Scientist: How does a minibinder cover a mostly helical surface where greasy side chains lie among hydroxyl groups and charges, without burying a polar group unpartnered? The target is a bacterial STAS domain-containing protein.

Target sequence: MQEFGENITVAKQDEISIIGISNNLGYETADDLREAYNQIEVGKKIVIDLGQVTITTSRGMATLLSIIIEGEEKEQEFCLCNVSEPCLVIIDAMNILEYVEGLEILDNLEEGIAHFS

Starting two-helix binder: MSKKKIEIVDKYEARNAAFVLYALKEKKKELEKETGMSKKEILKEVIKFMDKISEILEKIVLELLE

The two are predicted to dock like this:
Amino acid sequence: MQEFGENITVAKQDEISIIGISNNLGYETADDLREAYNQIEVGKKIVIDLGQVTITTSRGMATLLSIIIEGEEKEQEFCLCNVSEPCLVIIDAMNILEYVEGLEILDNLEEGIAHFS
Amino acid sequence: MSKKKIEIVDKYEARNAAFVLYALKEKKKELEKETGMSKKEILKEVIKFMDKISEILEKIVLELLE
């Protein structure tokens, strides 16, 4: 498990990379999220665990959504799990599930890992 | 920017979440009326707009702290 700042972890399990976000998806966490994502190789399957995110910002969400779009061009696949209401409201408003083929929202980390297994 | 200022900006954005959501929906509607833009191009532009909102709210917070 690798750490990026105080709030971002990356764990690797086979072809799956798991990004854990352990606090607010705000200004500082957005930069750490970008750094964590940048080290993940092309073609990987990525689970983003939002289980401890209760507050988000426009910058934090912009970073998250940019990563998902960038990953499509790198043949990466994403799913999100443990998505809280503040995040869901923005995700729904953006219609990102309609724009990014294969993107799924799953209840928890176990389901996210199973999705790619 | 200091951690304290970051926390204040983050809280201010949370309090203005309804405004942010409204602004995003309106920007998306505006772009959807334009011809020649793909769904992905629209999404990328809305994401850029979302980042711009963050810059505006940051400036407002910094002016209030002066």

Colleague: Every structure and every effect on binding here comes from calculation, not measurement. Each variant is built on, and compared with, the best design so far, the incumbent.

Scientist: What does Lys25Arg do in the binder's first helix?

Colleague: Predicted binding is about the same, so lysine stays. It rests against target Ala93, which arginine, with the same charge, only grazes.

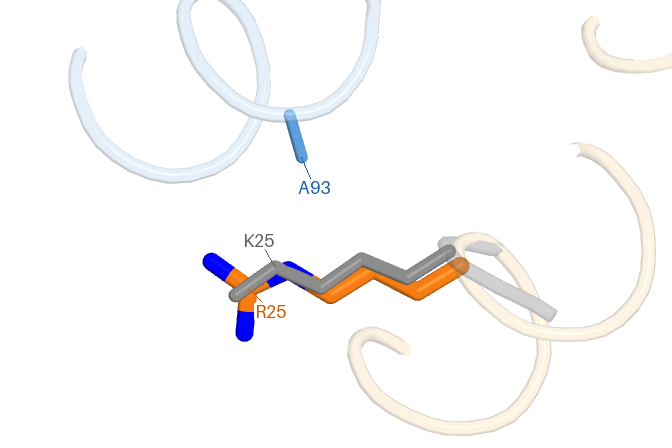
Lys25Arg near target Ala93, with the old side chain gray, the new one orange and target residues blue. These views use one predicted model apiece and draw its polar contacts as dashes; the discussion ignores those that don't recur across predictions.

Scientist: And Asp51Phe, in the second helix?

Colleague: A predicted gain, and the new incumbent. Aspartate hardly reaches target Arg59 and Ala62, whereas phenylalanine lies against both. The ring probably suits alanine's methyl group and arginine's hydrocarbon stem.

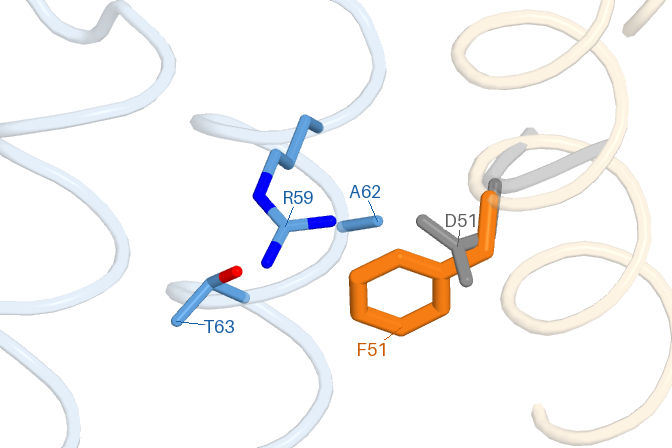
Asp51Phe with target Arg59, Ala62 and Thr63.

Scientist: What about Glu32Trp/Met50His, one in each helix?

Colleague: Far less likely to bind, by the model. Glu32 has no stable contact, but Met50 nestles among target Met61, Ala62 and Met94, where polar histidine may fit poorly. The variant cannot be placed reliably, and neither substitution can be blamed alone.

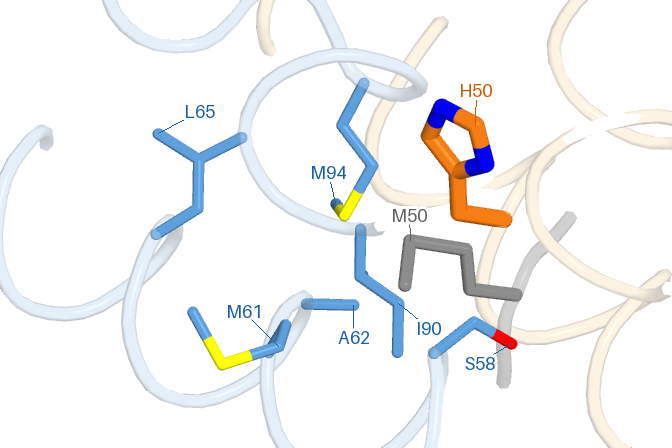
Met50His with target Met61, Ala62, Leu65 and Met94.

Scientist: Glu55Leu, on the second helix?

Colleague: The prediction hardly moves, and the incumbent stands. Neither side chain holds on to the target, though binder Phe51 loses its contact with target Arg59.

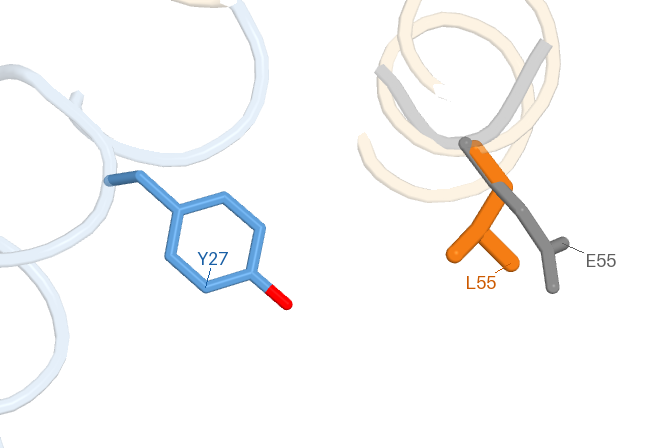
Glu55Leu with target Tyr27.

Scientist: How do the first-helix charge reversals Glu13Lys/Lys28Glu fare?

Colleague: They bring a large predicted loss, with no dependable binding geometry. Glu13 touches target Thr57 and hydrogen-bonds to the backbone and side chain of target Ser58, while Lys28 meets target Met94 and Asn95. Lysine cannot replace glutamate as a hydrogen-bond acceptor, a plausible cause, although either reversal could contribute.

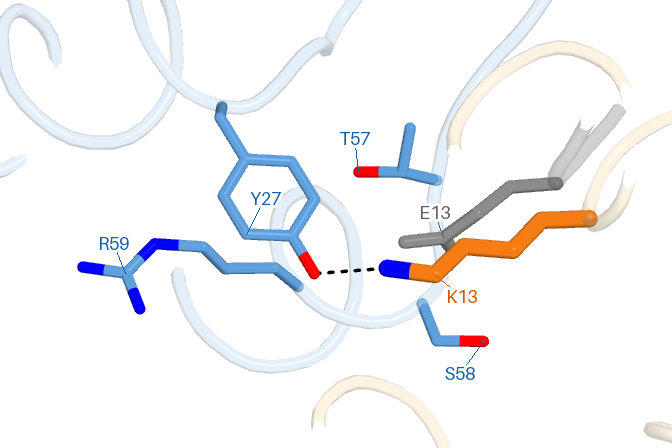
Glu13Lys with target Tyr27, Thr57, Ser58 and Arg59.

Scientist: What follows from Ser54Ala in the second helix?

Colleague: The model finds it more likely to bind, so it joins Phe51 in the incumbent. Serine contacts target Arg59; alanine also meets target Ser58. Binder Ile6 gains contact with target Tyr27, binder Glu58 trades its hydrogen bond to that tyrosine for a salt bridge to Arg59, and Phe51 leaves that arginine. Alanine may help by favoring the helix and sparing a hydroxyl from burial.

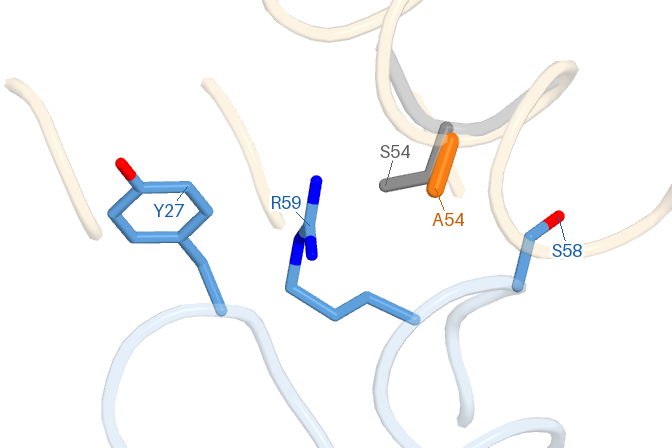
Ser54Ala with target Tyr27, Ser58 and Arg59.

Scientist: And Leu43Gly/Glu55Asp, along the same helix?

Colleague: A large predicted loss. Leu43 fits among target Ile69, Met94, Ile96 and Tyr99, while glycine merely brushes Met94. Asp55 gains a salt bridge to target Arg59, but that apparently cannot offset the missing hydrophobic bulk and glycine's tendency to loosen helices.

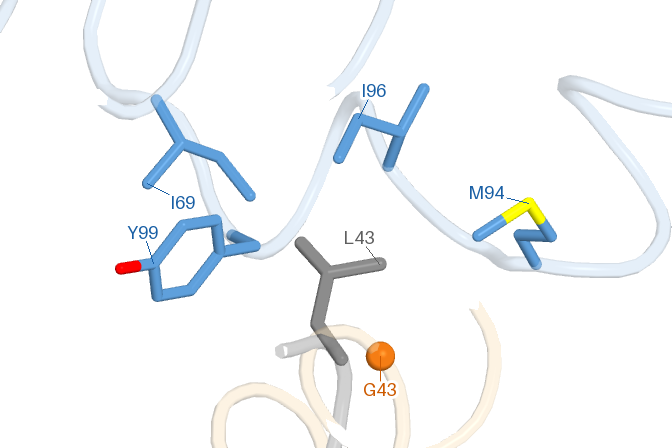
Leu43Gly with target Ile69, Met94, Ile96 and Tyr99.

Scientist: Phe51His/Ile53Gln, also in the second helix?

Colleague: This variant is much less likely to bind, by the model. Histidine keeps contact with target Ala62 and hydrogen-bonds to its backbone and to target Ser66. Gln53 loses isoleucine's faint touch on target Ser58, and binder Glu13 loses its bond to that serine's side chain. The new hydrogen bonds may not repay the cost of shedding water, but the two substitutions' effects are entangled.

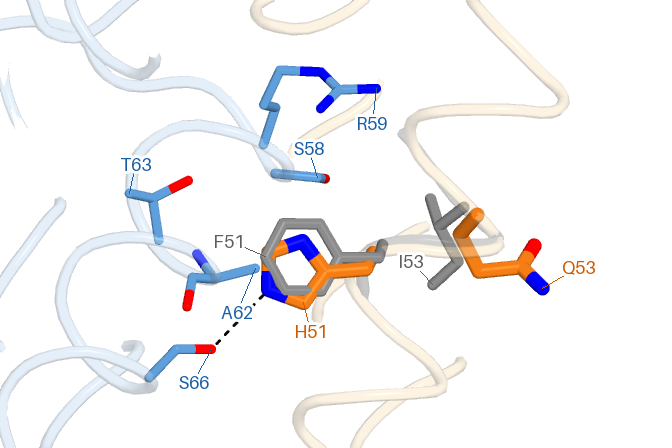
Phe51His/Ile53Gln with target Ser58, Arg59, Ala62, Thr63 and Ser66.

Scientist: What about Glu58Gln, farther along that helix?

Colleague: A predicted loss. Glutamine hydrogen-bonds to target Tyr27 but gives up the salt bridge to target Arg59, and binder Met50 parts from target Met94. Which change matters is unclear.

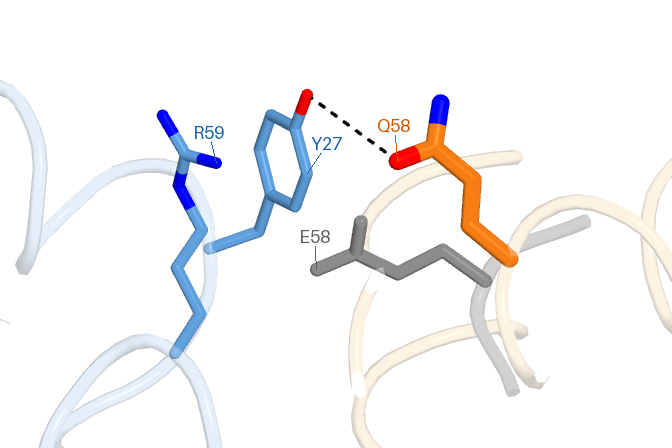
Glu58Gln with target Tyr27 and Arg59.

Scientist: And Glu34Ala, in the binder's loop?

Colleague: Essentially level in the model, so it is not kept. Neither residue engages the target, although some contacts shift elsewhere.

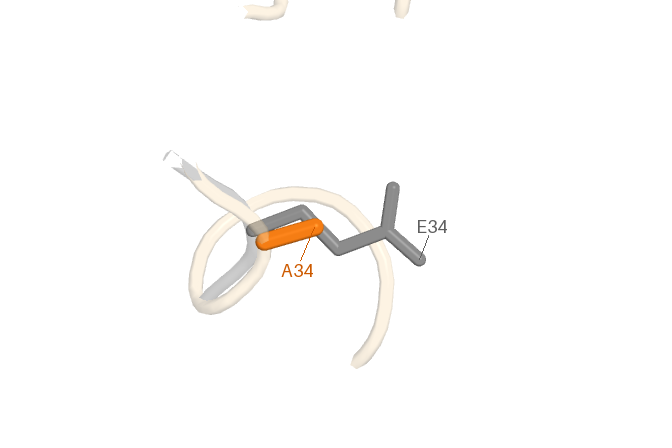
Glu34Ala, with no target residue close enough to draw.

Scientist: How about Val46Leu/Glu55Asp in the second helix?

Colleague: No clear predicted change, and the incumbent remains. Leucine meets target Met94 as valine does. Asp55 again pairs with target Arg59, while binder Lys44 loses its salt bridge to target Glu73, perhaps an even trade.

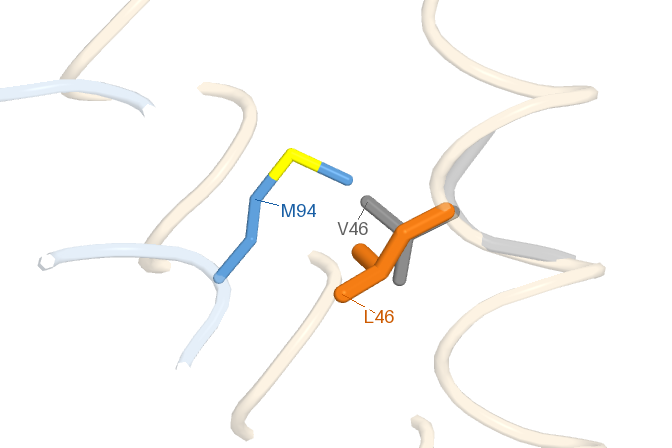
Val46Leu with target Met94.

Scientist: What does Ile53Phe do?

Colleague: It makes binding less likely, by the model. Both side chains only skim target Ser58, and binder Met50 and Phe51 even gain contacts, so the contacts do not explain the loss.

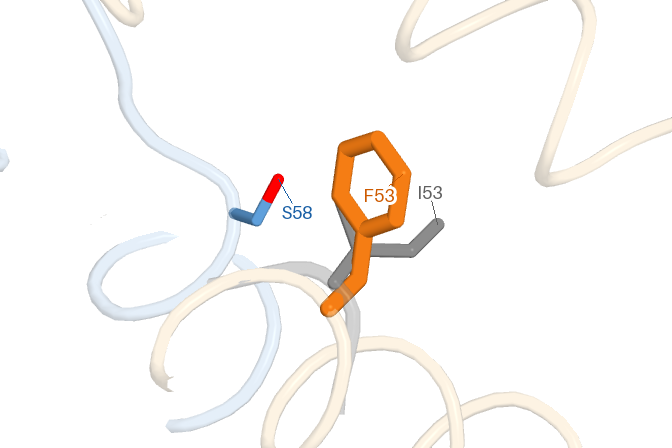
Ile53Phe with target Ser58.

Scientist: And Ile56Val/Glu58Lys, late in the second helix?

Colleague: About as likely to bind in the model, so neither is adopted. Position 56 stays clear of the target. Lys58 hydrogen-bonds to target Tyr27 and loses the bridge to target Arg59, which binder Glu55 picks up. That handover might explain why this variant holds level where Glu58Gln does not.

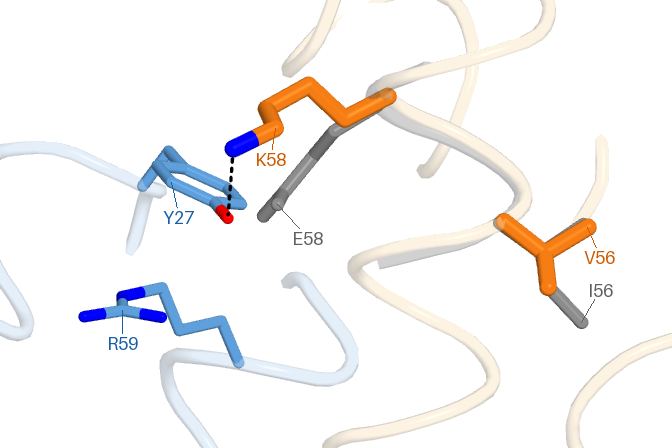
Ile56Val/Glu58Lys with target Tyr27 and Arg59.

Scientist: Ile6Lys/Lys28Met, in the first helix?

Colleague: A predicted gain, and both enter the incumbent. Lys6 keeps isoleucine's contacts with target Tyr27 and Glu28 and adds a salt bridge to target Asp31. Binder position 28 shifts from target Met94 and Asn95 to target Tyr99, which binder Glu32 now also meets. Either the charge pairing or the covering of that ring could be responsible.

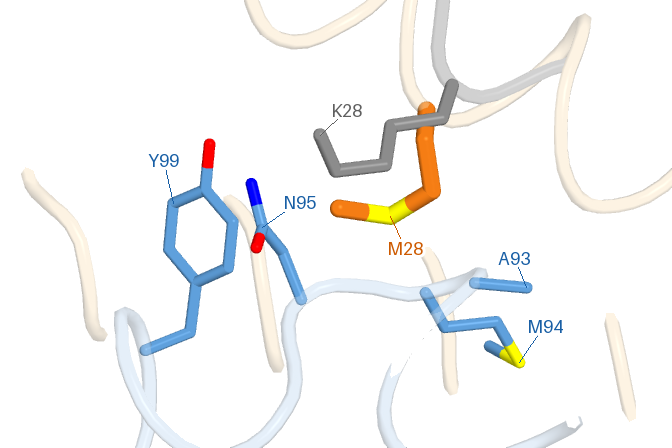
Lys28Met with target Ala93, Met94, Asn95 and Tyr99.

Scientist: What comes of Lys40Arg, early in the second helix?

Colleague: The prediction is about unchanged, so lysine stays. Arginine bridges to target Glu73 as well as Glu72, while binder Ile47 loses contact with target Ala62. An extra salt bridge is not automatically a benefit.

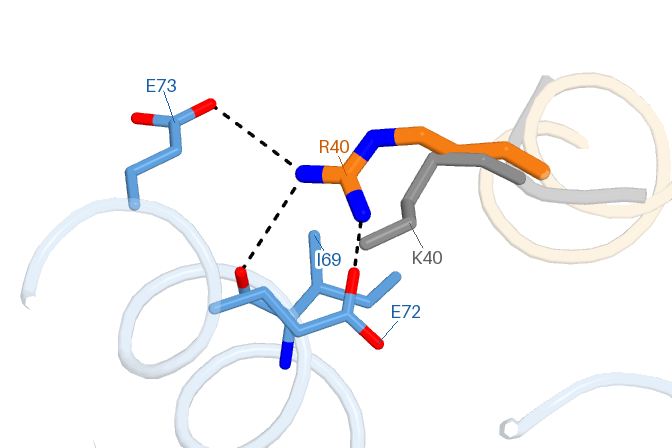
Lys40Arg with target Ile69, Glu72 and Glu73.

Scientist: And Val20Glu/Leu43Phe, one in each helix?

Colleague: The model makes it far less likely to bind. Glu20 hydrogen-bonds to target Ser58, which valine scarcely reaches. Phe43 adds target Leu65 and Ile96 to leucine's contacts, but binder Lys3 and Lys6 lose their salt bridges. A buried charge or an oversized ring may be shifting the binder.

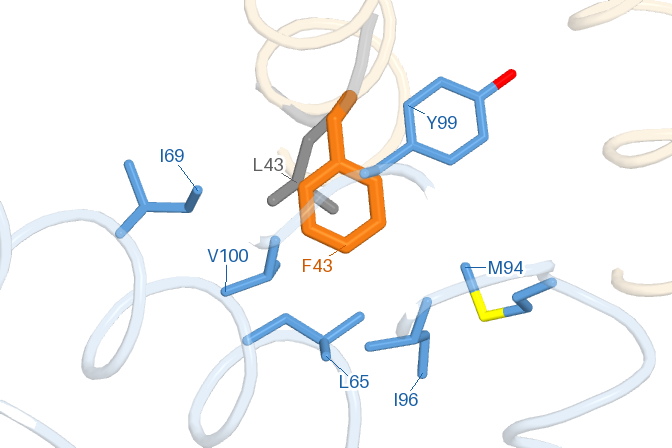
Leu43Phe with target Leu65, Ile69, Ile96, Tyr99 and Val100.

Scientist: What about Met28Gln/Leu57Ile?

Colleague: A predicted gain, making this the incumbent. Gln28 retains contact with target Tyr99, settles against target Met94 and hydrogen-bonds to its backbone, which methionine's side chain cannot do. Binder Leu21 also gains target Ala93 and Met94, though Lys6 loses its salt bridge. Binder position 57, in the second helix, makes no lasting contact either way, but an indirect contribution remains possible.

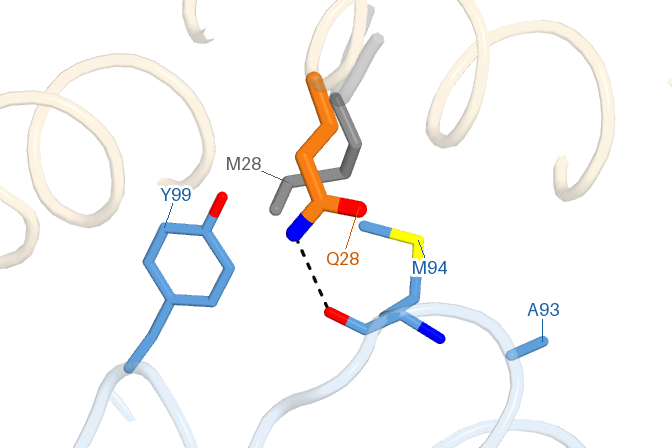
Met28Gln with target Ala93, Met94 and Tyr99.

Scientist: And the reversions Lys6Ile/Ala54Ser?

Colleague: Less likely to bind, by the model. Ile6 only grazes target Tyr27, where lysine sits firmly, and binder Asp10 loses that ring too. Ser54 contacts target Arg59 as alanine does. The result agrees with the earlier preference for alanine without isolating it.

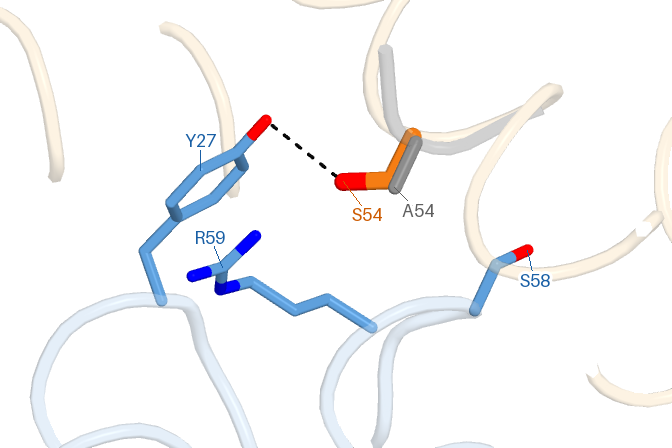
Ala54Ser with target Tyr27, Ser58 and Arg59.

Scientist: Which design is best overall?

Colleague: The one carrying Ile6Lys/Lys28Gln/Asp51Phe/Ser54Ala/Leu57Ile, a large predicted gain over the start, with a confidently modelled interface.

Its sequence: MSKKKKEIVDKYEARNAAFVLYALKEKQKELEKETGMSKKEILKEVIKFMFKIAEIIEKIVLELLE

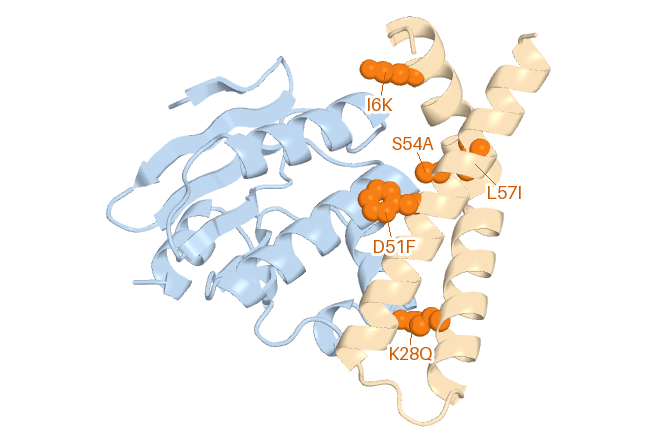
The final complex, with the target pale blue, the binder pale orange and side chains that differ from the start as orange spheres.

Scientist: So what does this target want from a binder?

Colleague: The predictions favor a hydrophobic face on the second helix: Leu43 against target Ile69 and Tyr99, and Ile47, Met50 and Phe51 around target Ala62. Phenylalanine at 51 and a small alanine at 54 have the cleanest support, since each helps as a single substitution.

Around that face, they favor well-placed polar groups: binder Glu13 bonding to target Ser58, Gln28 to the backbone of target Met94, and binder Lys6, Asp10 and Glu58 gathered at target Tyr27.

They disfavor phenylalanine at binder position 53 and glutamine at 58. On the less certain evidence of paired substitutions, they also disfavor histidine at 50 or 51, glycine or phenylalanine at 43, and a reversed charge at 13. Extra salt bridges from positions 40 and 55 bring no evident predicted gain.